The site on glutaredoxin addressed here posed a problem of mixed chemistry. Lysines, an arginine and a histidine lay beside exposed proline, leucine and aromatic side chains, so a binder had to cover nonpolar surface while accommodating charged groups that are costly to remove from water. The starting binder was a helical minibinder of 69 residues. All structures and outcomes described here were computed, and none was measured.

Target sequence: MMQKNNQIKNLILDHKITIFIKGTKHKPLCSFSSQAIEIMNKFAIDYYIVNVLEDKKIRHEVKKYSNWPTIPQLYIDGEFIGGTDIIRSLHVEGKLEEMLEKALNS

Starting binder sequence: MTIVEKMYVYLLRDPGISSSFIKKFSKKLKKLQKLIKKKKKKFDKKIDELELLLWDMFDHEVDKVRMAQ

In silico complex, binder last:
Amino acid sequence: MMQKNNQIKNLILDHKITIFIKGTKHKPLCSFSSQAIEIMNKFAIDYYIVNVLEDKKIRHEVKKYSNWPTIPQLYIDGEFIGGTDIIRSLHVEGKLEEMLEKALNS
Amino acid sequence: MTIVEKMYVYLLRDPGISSSFIKKFSKKLKKLQKLIKKKKKKFDKKIDELELLLWDMFDHEVDKVRMAQ
Repeated sequence: MMQKNNQIKNLILDHKITIFIKGTKHKPLCSFSSQAIEIMNKFAIDYYIVNVLEDKKIRHEVKKYSNWPTIPQLYIDGEFIGGTDIIRSLHVEGKLEEMLEKALNS
Repeated sequence: MTIVEKMYVYLLRDPGISSSFIKKFSKKLKKLQKLIKKKKKKFDKKIDELELLLWDMFDHEVDKVRMAQ
């Protein structure tokens, strides 16, 4: 039985935009987290950041939830979008801004 | 692919990860795969323990390489 008490699911669903990173918004501690945050900050939007270095359980569970082995992990409207490479590709294609605006304005 | 198999693929592609670590990770991954193939509940705890070990090894090594900036 899967009671929906999953901490990861709450972090993802309680916010329109959640990103799991190593570090904080102002002090990313990994090059991939730094690259992802740099892109996200171009949009001057409010998004929820989870620092996986503060909680090994969260770091383990988010990888299990997405079946994706690395951090960062971006979630929009409860859906796993990807890590740094996918965030960058979507940004270059102009798709990331559209997805973020759609999520925040719905 | 399982998440630990995806970790192995990542290790192969990251130039900062030493071949010696990749071999160590691979040996433990093969042990895990053999235990899973046996399909017996008595190995569930060993499987969980080995998977957690591989996850910890992966995170520790990637952090060492990528957070050393």

In the starting model, binder helix 1 lay against the target loop from Asn67 to Thr70, while helix 3 ran past target Arg59, His60, Lys63 and Lys64 and reached Phe32. Each mutant was made from, and compared with, the best design so far, called the template. All substitutions were in the binder.

## Mutant 1: Arg66 to His

Arg66, at the end of helix 3, rested against target Phe32. Its substitution with His was predicted to boost binding greatly, and the mutant became the template. His66 kept the Phe32 contact and formed a backbone-to-backbone hydrogen bond with target Ser31. Binder Ala68 made a similar bond with target Leu29, and binder Met67 reached target Lys22. The shorter, largely neutral side chain may have let the binder's tail settle closer to the target.

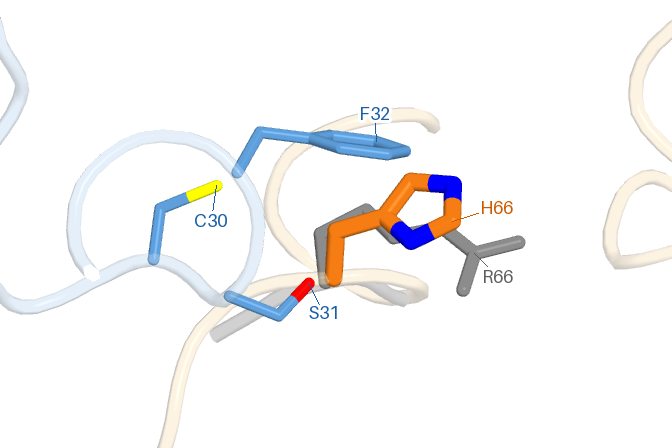
Arg66 to His, with the old side chain in gray, the new one in orange, and target Cys30, Ser31 and Phe32 in blue. Here and below, any dashes link polar atoms that lie close in one sampled model; the discussion ignores those that don't recur across predictions.

## Mutant 2: Ile3 to Ser and Leu52 to Ile

Ile3 in helix 1 nestled among target Lys63, Asn67, Trp68 and Pro69, whereas Leu52 in helix 3 only grazed target His60. The double mutant ranked far worse. Ser3 retained just a marginal contact with Asn67, and Ile52 had no persistent partner. Lost nonpolar packing at position 3 seemed the likelier cause, although the substitutions were not separated.

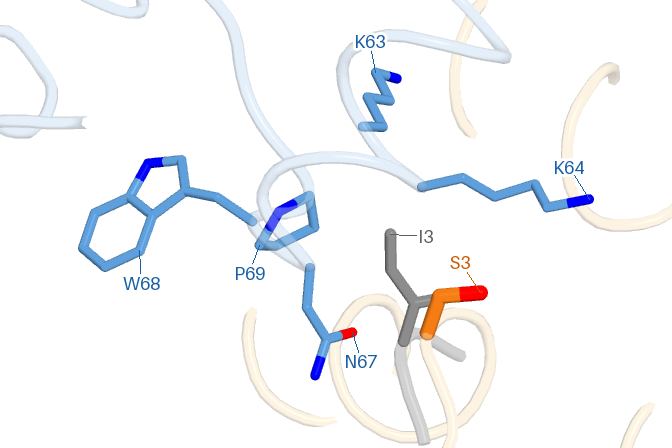
Ile3 to Ser, beside target Lys63, Lys64, Asn67, Trp68 and Pro69.

## Mutant 3: Trp55 to Tyr and His66 to Ala

Trp55 in helix 3 lay across target His60, Lys63 and Lys64, and His66 engaged target Ser31 and Phe32. With both replaced, the mutant underperformed badly in silico. It could not be placed reliably on the target, so no contacts were available to explain the result or to assign it to either substitution.

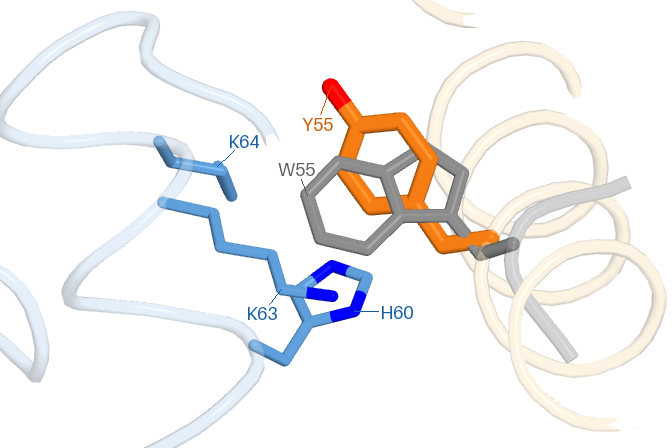
Trp55 to Tyr, superimposed on the template's pose, with target His60, Lys63 and Lys64.

## Mutant 4: Phe58 to Leu and His66 to Trp

Phe58 in helix 3 contacted target Pro69 and Thr70, while His66 adjoined target Ser31 and Phe32. Predicted affinity decreased sharply, and the binding geometry became uncertain. Leucine may have covered the proline less well, or the bulky indole may have crowded the end of the helix; this mutant could not distinguish the two.

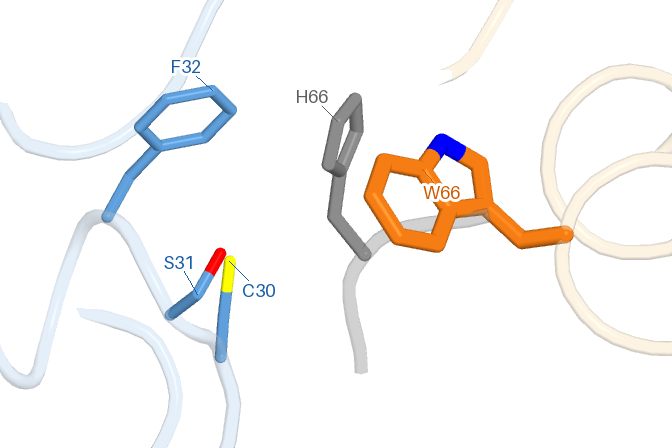
His66 to Trp, overlaid on the template's pose, with target Cys30, Ser31 and Phe32.

## Mutant 5: Ile3 to Phe

An aromatic ring replaced the branched side chain that sat among target Lys63, Asn67, Trp68 and Pro69. The mutant ranked worse than the template. Phe3 touched the same residues, but binder Lys6 lost both its hydrogen bond to the Asn67 backbone and its contact with Pro69. The larger ring probably shifted helix 1 at its neighbor's expense.

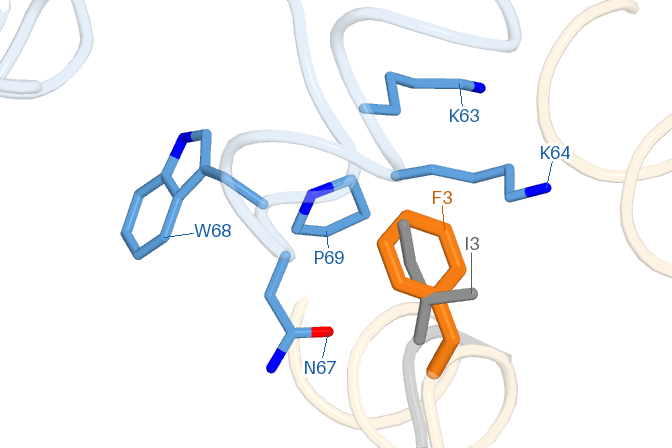
Ile3 to Phe, shown with target Lys63, Lys64, Asn67, Trp68 and Pro69.

## Mutant 6: Trp55 to Leu

The indole spanning target His60, Lys63 and Lys64 was exchanged for a smaller aliphatic group. This substitution was predicted to stabilize the complex and was carried forward alongside His66. Leu55 touched only His60, and binder Phe58 parted from target Thr70. However, binder Glu51 gained a salt bridge with target Lys64, and the backbones of binder Met1 and Ile3 formed hydrogen bonds to target Asn67. Removing bulk apparently allowed both helices to reseat and make polar contacts elsewhere.

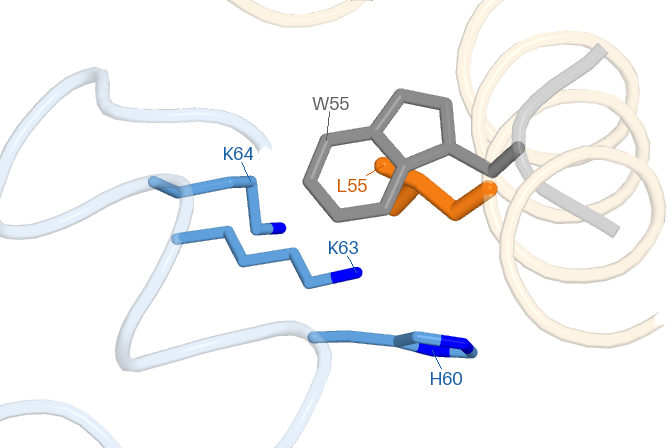
Trp55 to Leu, facing target His60, Lys63 and Lys64.

## Mutant 7: Phe58 to Leu

Phe58, which now leaned only on target Pro69, was this time replaced on its own. The substitution was predicted to diminish binding severely. Leu58 made no lasting contact with the target, and binder Asp56 lost a hydrogen bond to target His60. Aromatic faces stack favorably on proline rings, and leucine probably lacked the reach and flat surface to do the same.

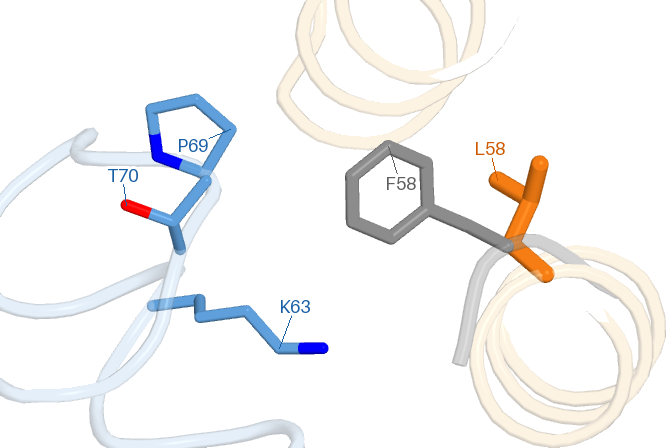
Phe58 to Leu, near target Lys63, Pro69 and Thr70.

## Mutant 8: Asp63 to Glu

Asp63 in helix 3 formed salt bridges with target Lys22 and Arg59. Lengthening it by one methylene group gave a mutant that ranked far worse. Glu63 paired with Arg59 alone, and new contacts from binder Phe58 to target Thr70 and from binder Met67 to target Cys30 did not compensate. Because the charge was unchanged, the position of the carboxylate between its partners appeared to be what mattered.

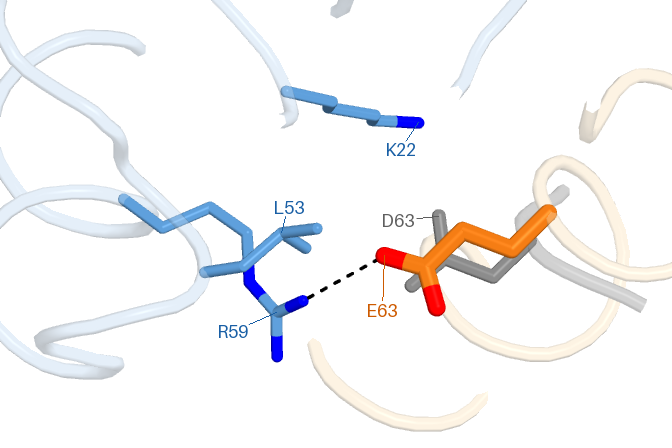
Asp63 to Glu, with target Lys22, Leu53 and Arg59.

## Mutant 9: Tyr10 to Trp

Tyr10 in helix 1 lay against target Thr70. With Trp in its place, predicted affinity was essentially unchanged, and the template was retained. Trp10 kept the contact, and binder Phe58 also reached Thr70. The position seemed to have room for either ring, with little to gain from the larger one.

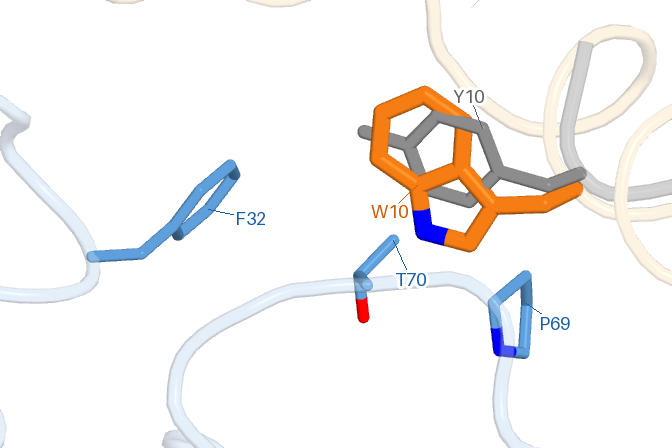
Tyr10 to Trp, alongside target Phe32, Pro69 and Thr70.

## Mutant 10: Asp56 to Ala

Asp56 in helix 3 was hydrogen-bonded to target His60. Truncation to Ala was predicted to destabilize the complex markedly. The remaining methyl group merely brushed His60. The penalty plausibly reflected the loss of both the hydrogen bond and a negative charge facing a basic surface.

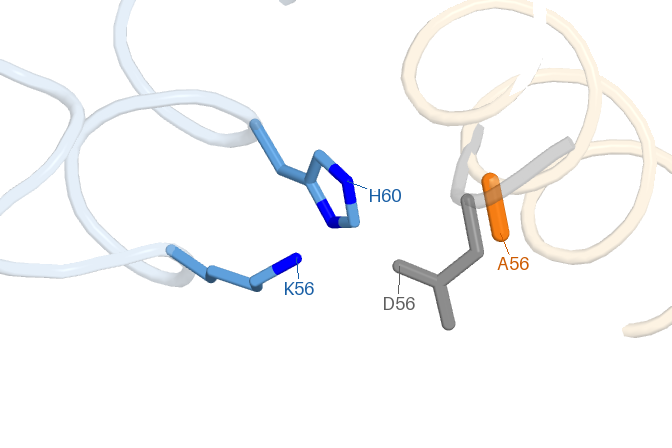
Asp56 to Ala, opposite target Lys56 and His60.

## Mutant 11: Glu51 to Lys

This substitution reversed the charge of the helix 3 residue that paired with target Lys64. In silico, the mutant underperformed the template by a wide margin. Lys51 found no stable partner on the target. The salt bridge was gone, and repulsion from Lys64 may have added to the cost.

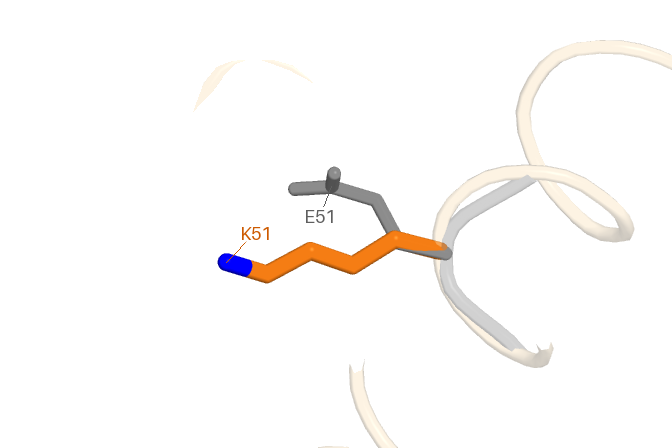
Glu51 to Lys, with the old binder laid onto the new pose and no target residue near enough to draw.

## Mutant 12: Phe58 to Ile and Met67 to Tyr

Phe58 covered target Pro69, and Met67, in the binder's C-terminal loop, touched target Leu53. The mutant ranked far worse and yielded no dependable model of the complex. The result was consistent with the cost of removing the ring in mutant 7, but a contribution from Tyr67 could not be excluded.

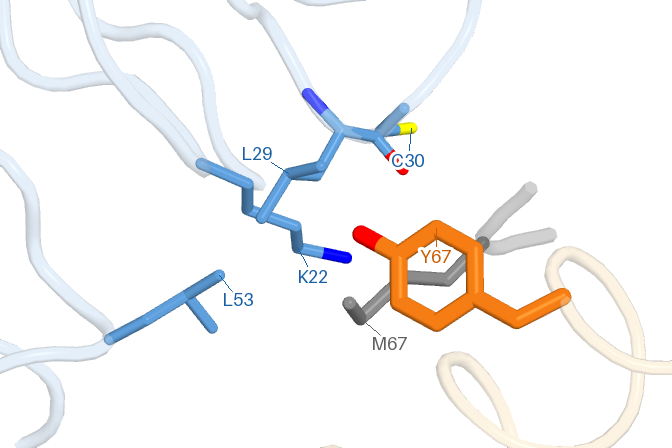
Met67 to Tyr, placed on the template's pose, with target Lys22, Leu29, Cys30 and Leu53.

## Mutant 13: Ile3 to Ala and Lys6 to Arg

Both helix 1 residues contacted target Asn67 and Pro69 and made hydrogen bonds with Asn67; Ile3 also reached target Lys63 and Trp68. A large decrease in predicted affinity followed their substitution. Arg6 reproduced the contacts of lysine, whereas Ala3 only skimmed target Lys63, Lys64 and Asn67. As in mutant 2, this pointed to an undersized side chain at position 3, without isolating it.

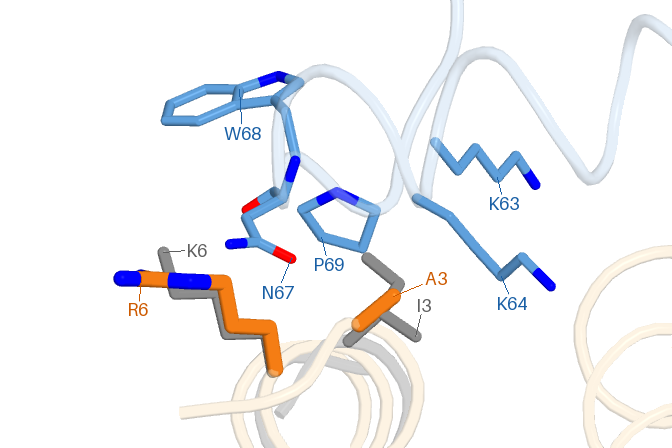
Ile3 to Ala and Lys6 to Arg, with target Lys63, Lys64, Asn67, Trp68 and Pro69.

## Mutant 14: Met7 to Phe and Leu55 to Met

Met7 in helix 1 rested on target Pro69, and Leu55 on target His60. The mutant ranked about level with the template and was not adopted. Both contacts persisted, with Phe7 extending to target Lys63 and Met55 to target Lys64, but binder Glu51 lost its salt bridge to Lys64. The added packing and the lost ion pair may have offset each other.

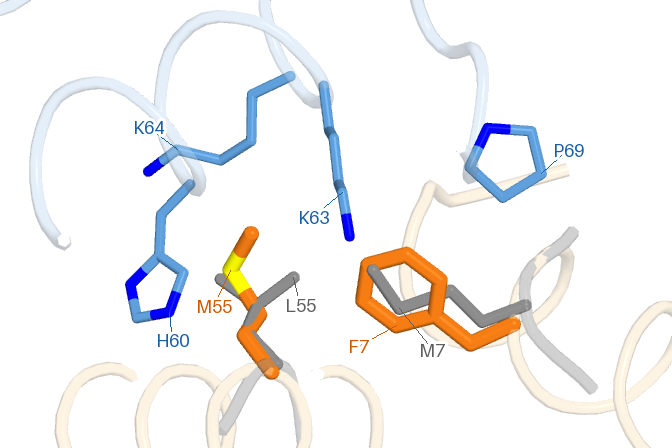
Met7 to Phe and Leu55 to Met, with target His60, Lys63, Lys64 and Pro69.

## Mutant 15: Leu55 to Asn

The leucine against target His60 was replaced by a polar residue of similar size. This was predicted to diminish binding greatly. No reliable placement emerged, so the contacts offered no explanation. A plausible inference was that the position needed a nonpolar side chain, since an amide is costly to bury without hydrogen-bonding partners.

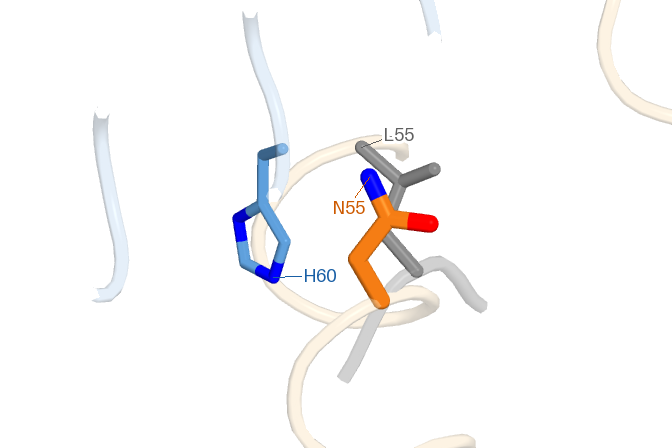
Leu55 to Asn, superimposed on the template's pose, beside target His60.

## Mutant 16: Met7 to Val

The flexible methionine on target Pro69 gave way to a short, β-branched residue. The mutant underperformed in silico. Val7 still touched Pro69, but binder Asp56, Phe58 and His66 lost their respective interactions with target His60, Pro69 and Phe32. These scattered losses suggested that valine altered how the two helices sat together on the target.

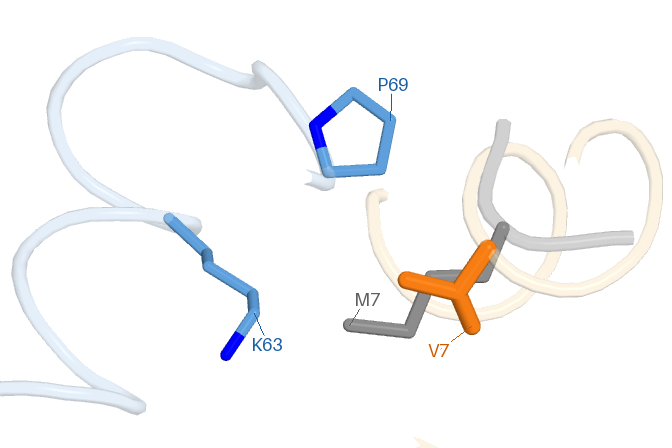
Met7 to Val, next to target Lys63 and Pro69.

## Mutant 17: Asp63 to Trp

A large neutral ring replaced the carboxylate that bridged target Lys22 and Arg59. The substitution was predicted to destabilize the complex severely, and the binder's position could not be modelled with confidence. Tryptophan could form neither salt bridge, and together with mutant 8 the result suggested a need for a short acidic side chain.

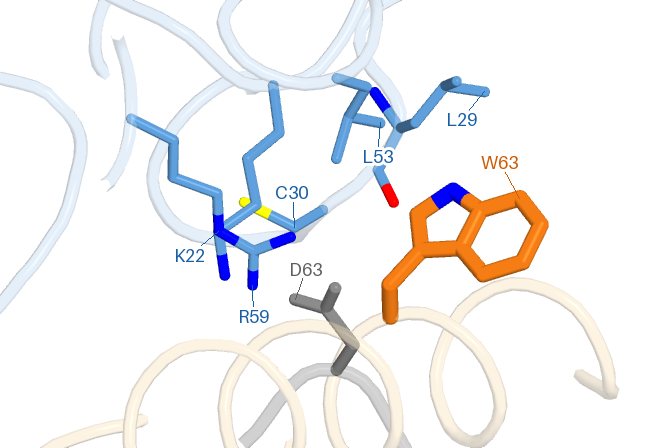
Asp63 to Trp, overlaid on the template's pose, with target Lys22, Leu29, Cys30, Leu53 and Arg59.

## Mutant 18: Leu52 to Glu and Ala68 to Asp

Leu52 made only glancing contact with target His60, while Ala68 in the C-terminal loop shared a backbone hydrogen bond with target Leu29. The mutant outperformed the template in silico, and both substitutions were kept. Glu52 formed a hydrogen bond to His60 and a salt bridge with target Lys64, despite lying near the like charge of target Glu61. Asp68 held no steady contact. The new bonds made Glu52 the more evident explanation, but it was not tested alone, and Asp68 might have added long-range attraction to the basic site.

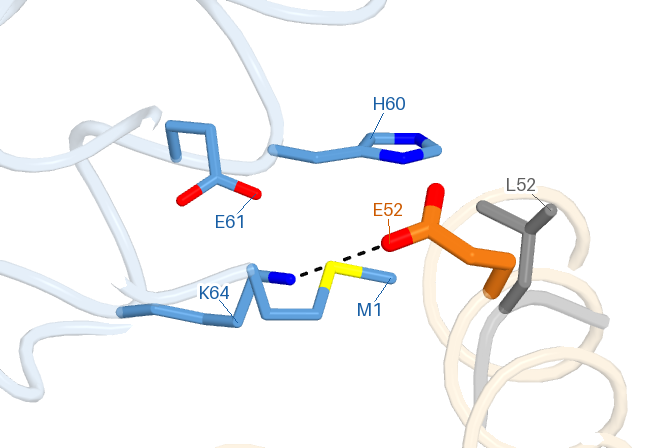
Leu52 to Glu, with target Met1, His60, Glu61 and Lys64.

## The final design

Mutant 18 was the best design overall. It combined Arg66 to His, Trp55 to Leu, Leu52 to Glu and Ala68 to Asp, ranked far better than the starting binder, and had a confidently predicted interface.

Final binder sequence: MTIVEKMYVYLLRDPGISSSFIKKFSKKLKKLQKLIKKKKKKFDKKIDELEELLLDMFDHEVDKVHMDQ

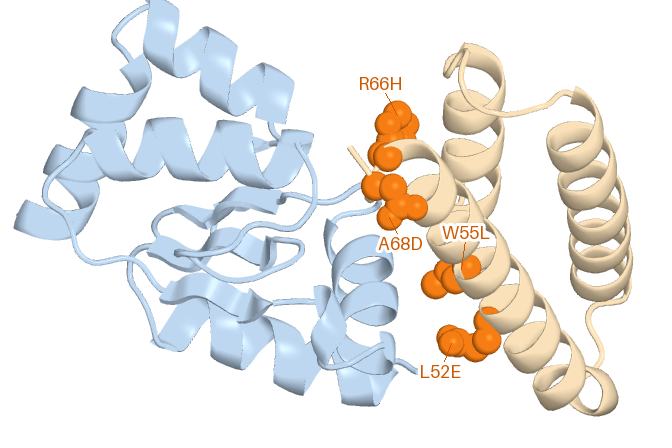
The final complex, with the target in pale blue, the binder in pale orange, and side chains that differ from the start as orange spheres.

## What the predictions favored

Against the target's basic surface, the predictions favored precisely placed acids along binder helix 3. Asp63 bridged target Lys22 and Arg59, Asp56 engaged target Lys56 and His60, and Glu51 and Glu52 paired with target Lys64. Binder Asp59 bridged target Arg59 and Lys63 but was never varied.

Around target Pro69, they favored fitted nonpolar side chains on the binder: Ile at position 3, Phe at 58, and Met or possibly Phe at 7, with Lys6 bonded to the target backbone and either Tyr or Trp at 10. Binder position 55 was best served by a medium-sized nonpolar residue, Leu or perhaps Met, against target His60. At position 66, His was much preferred to Arg beside target Phe32.

The changes to avoid were lengthening or replacing Asp63, removing the acid at 56, reversing the charge at 51, losing the ring at 58, and placing Val at 7 or either Trp or Asn at 55. Position 3 fared worse with Phe, and probably also needed more bulk than Ser or Ala supplied. Even conservative substitutions carried large predicted penalties, so side-chain length and shape appeared to matter along with charge.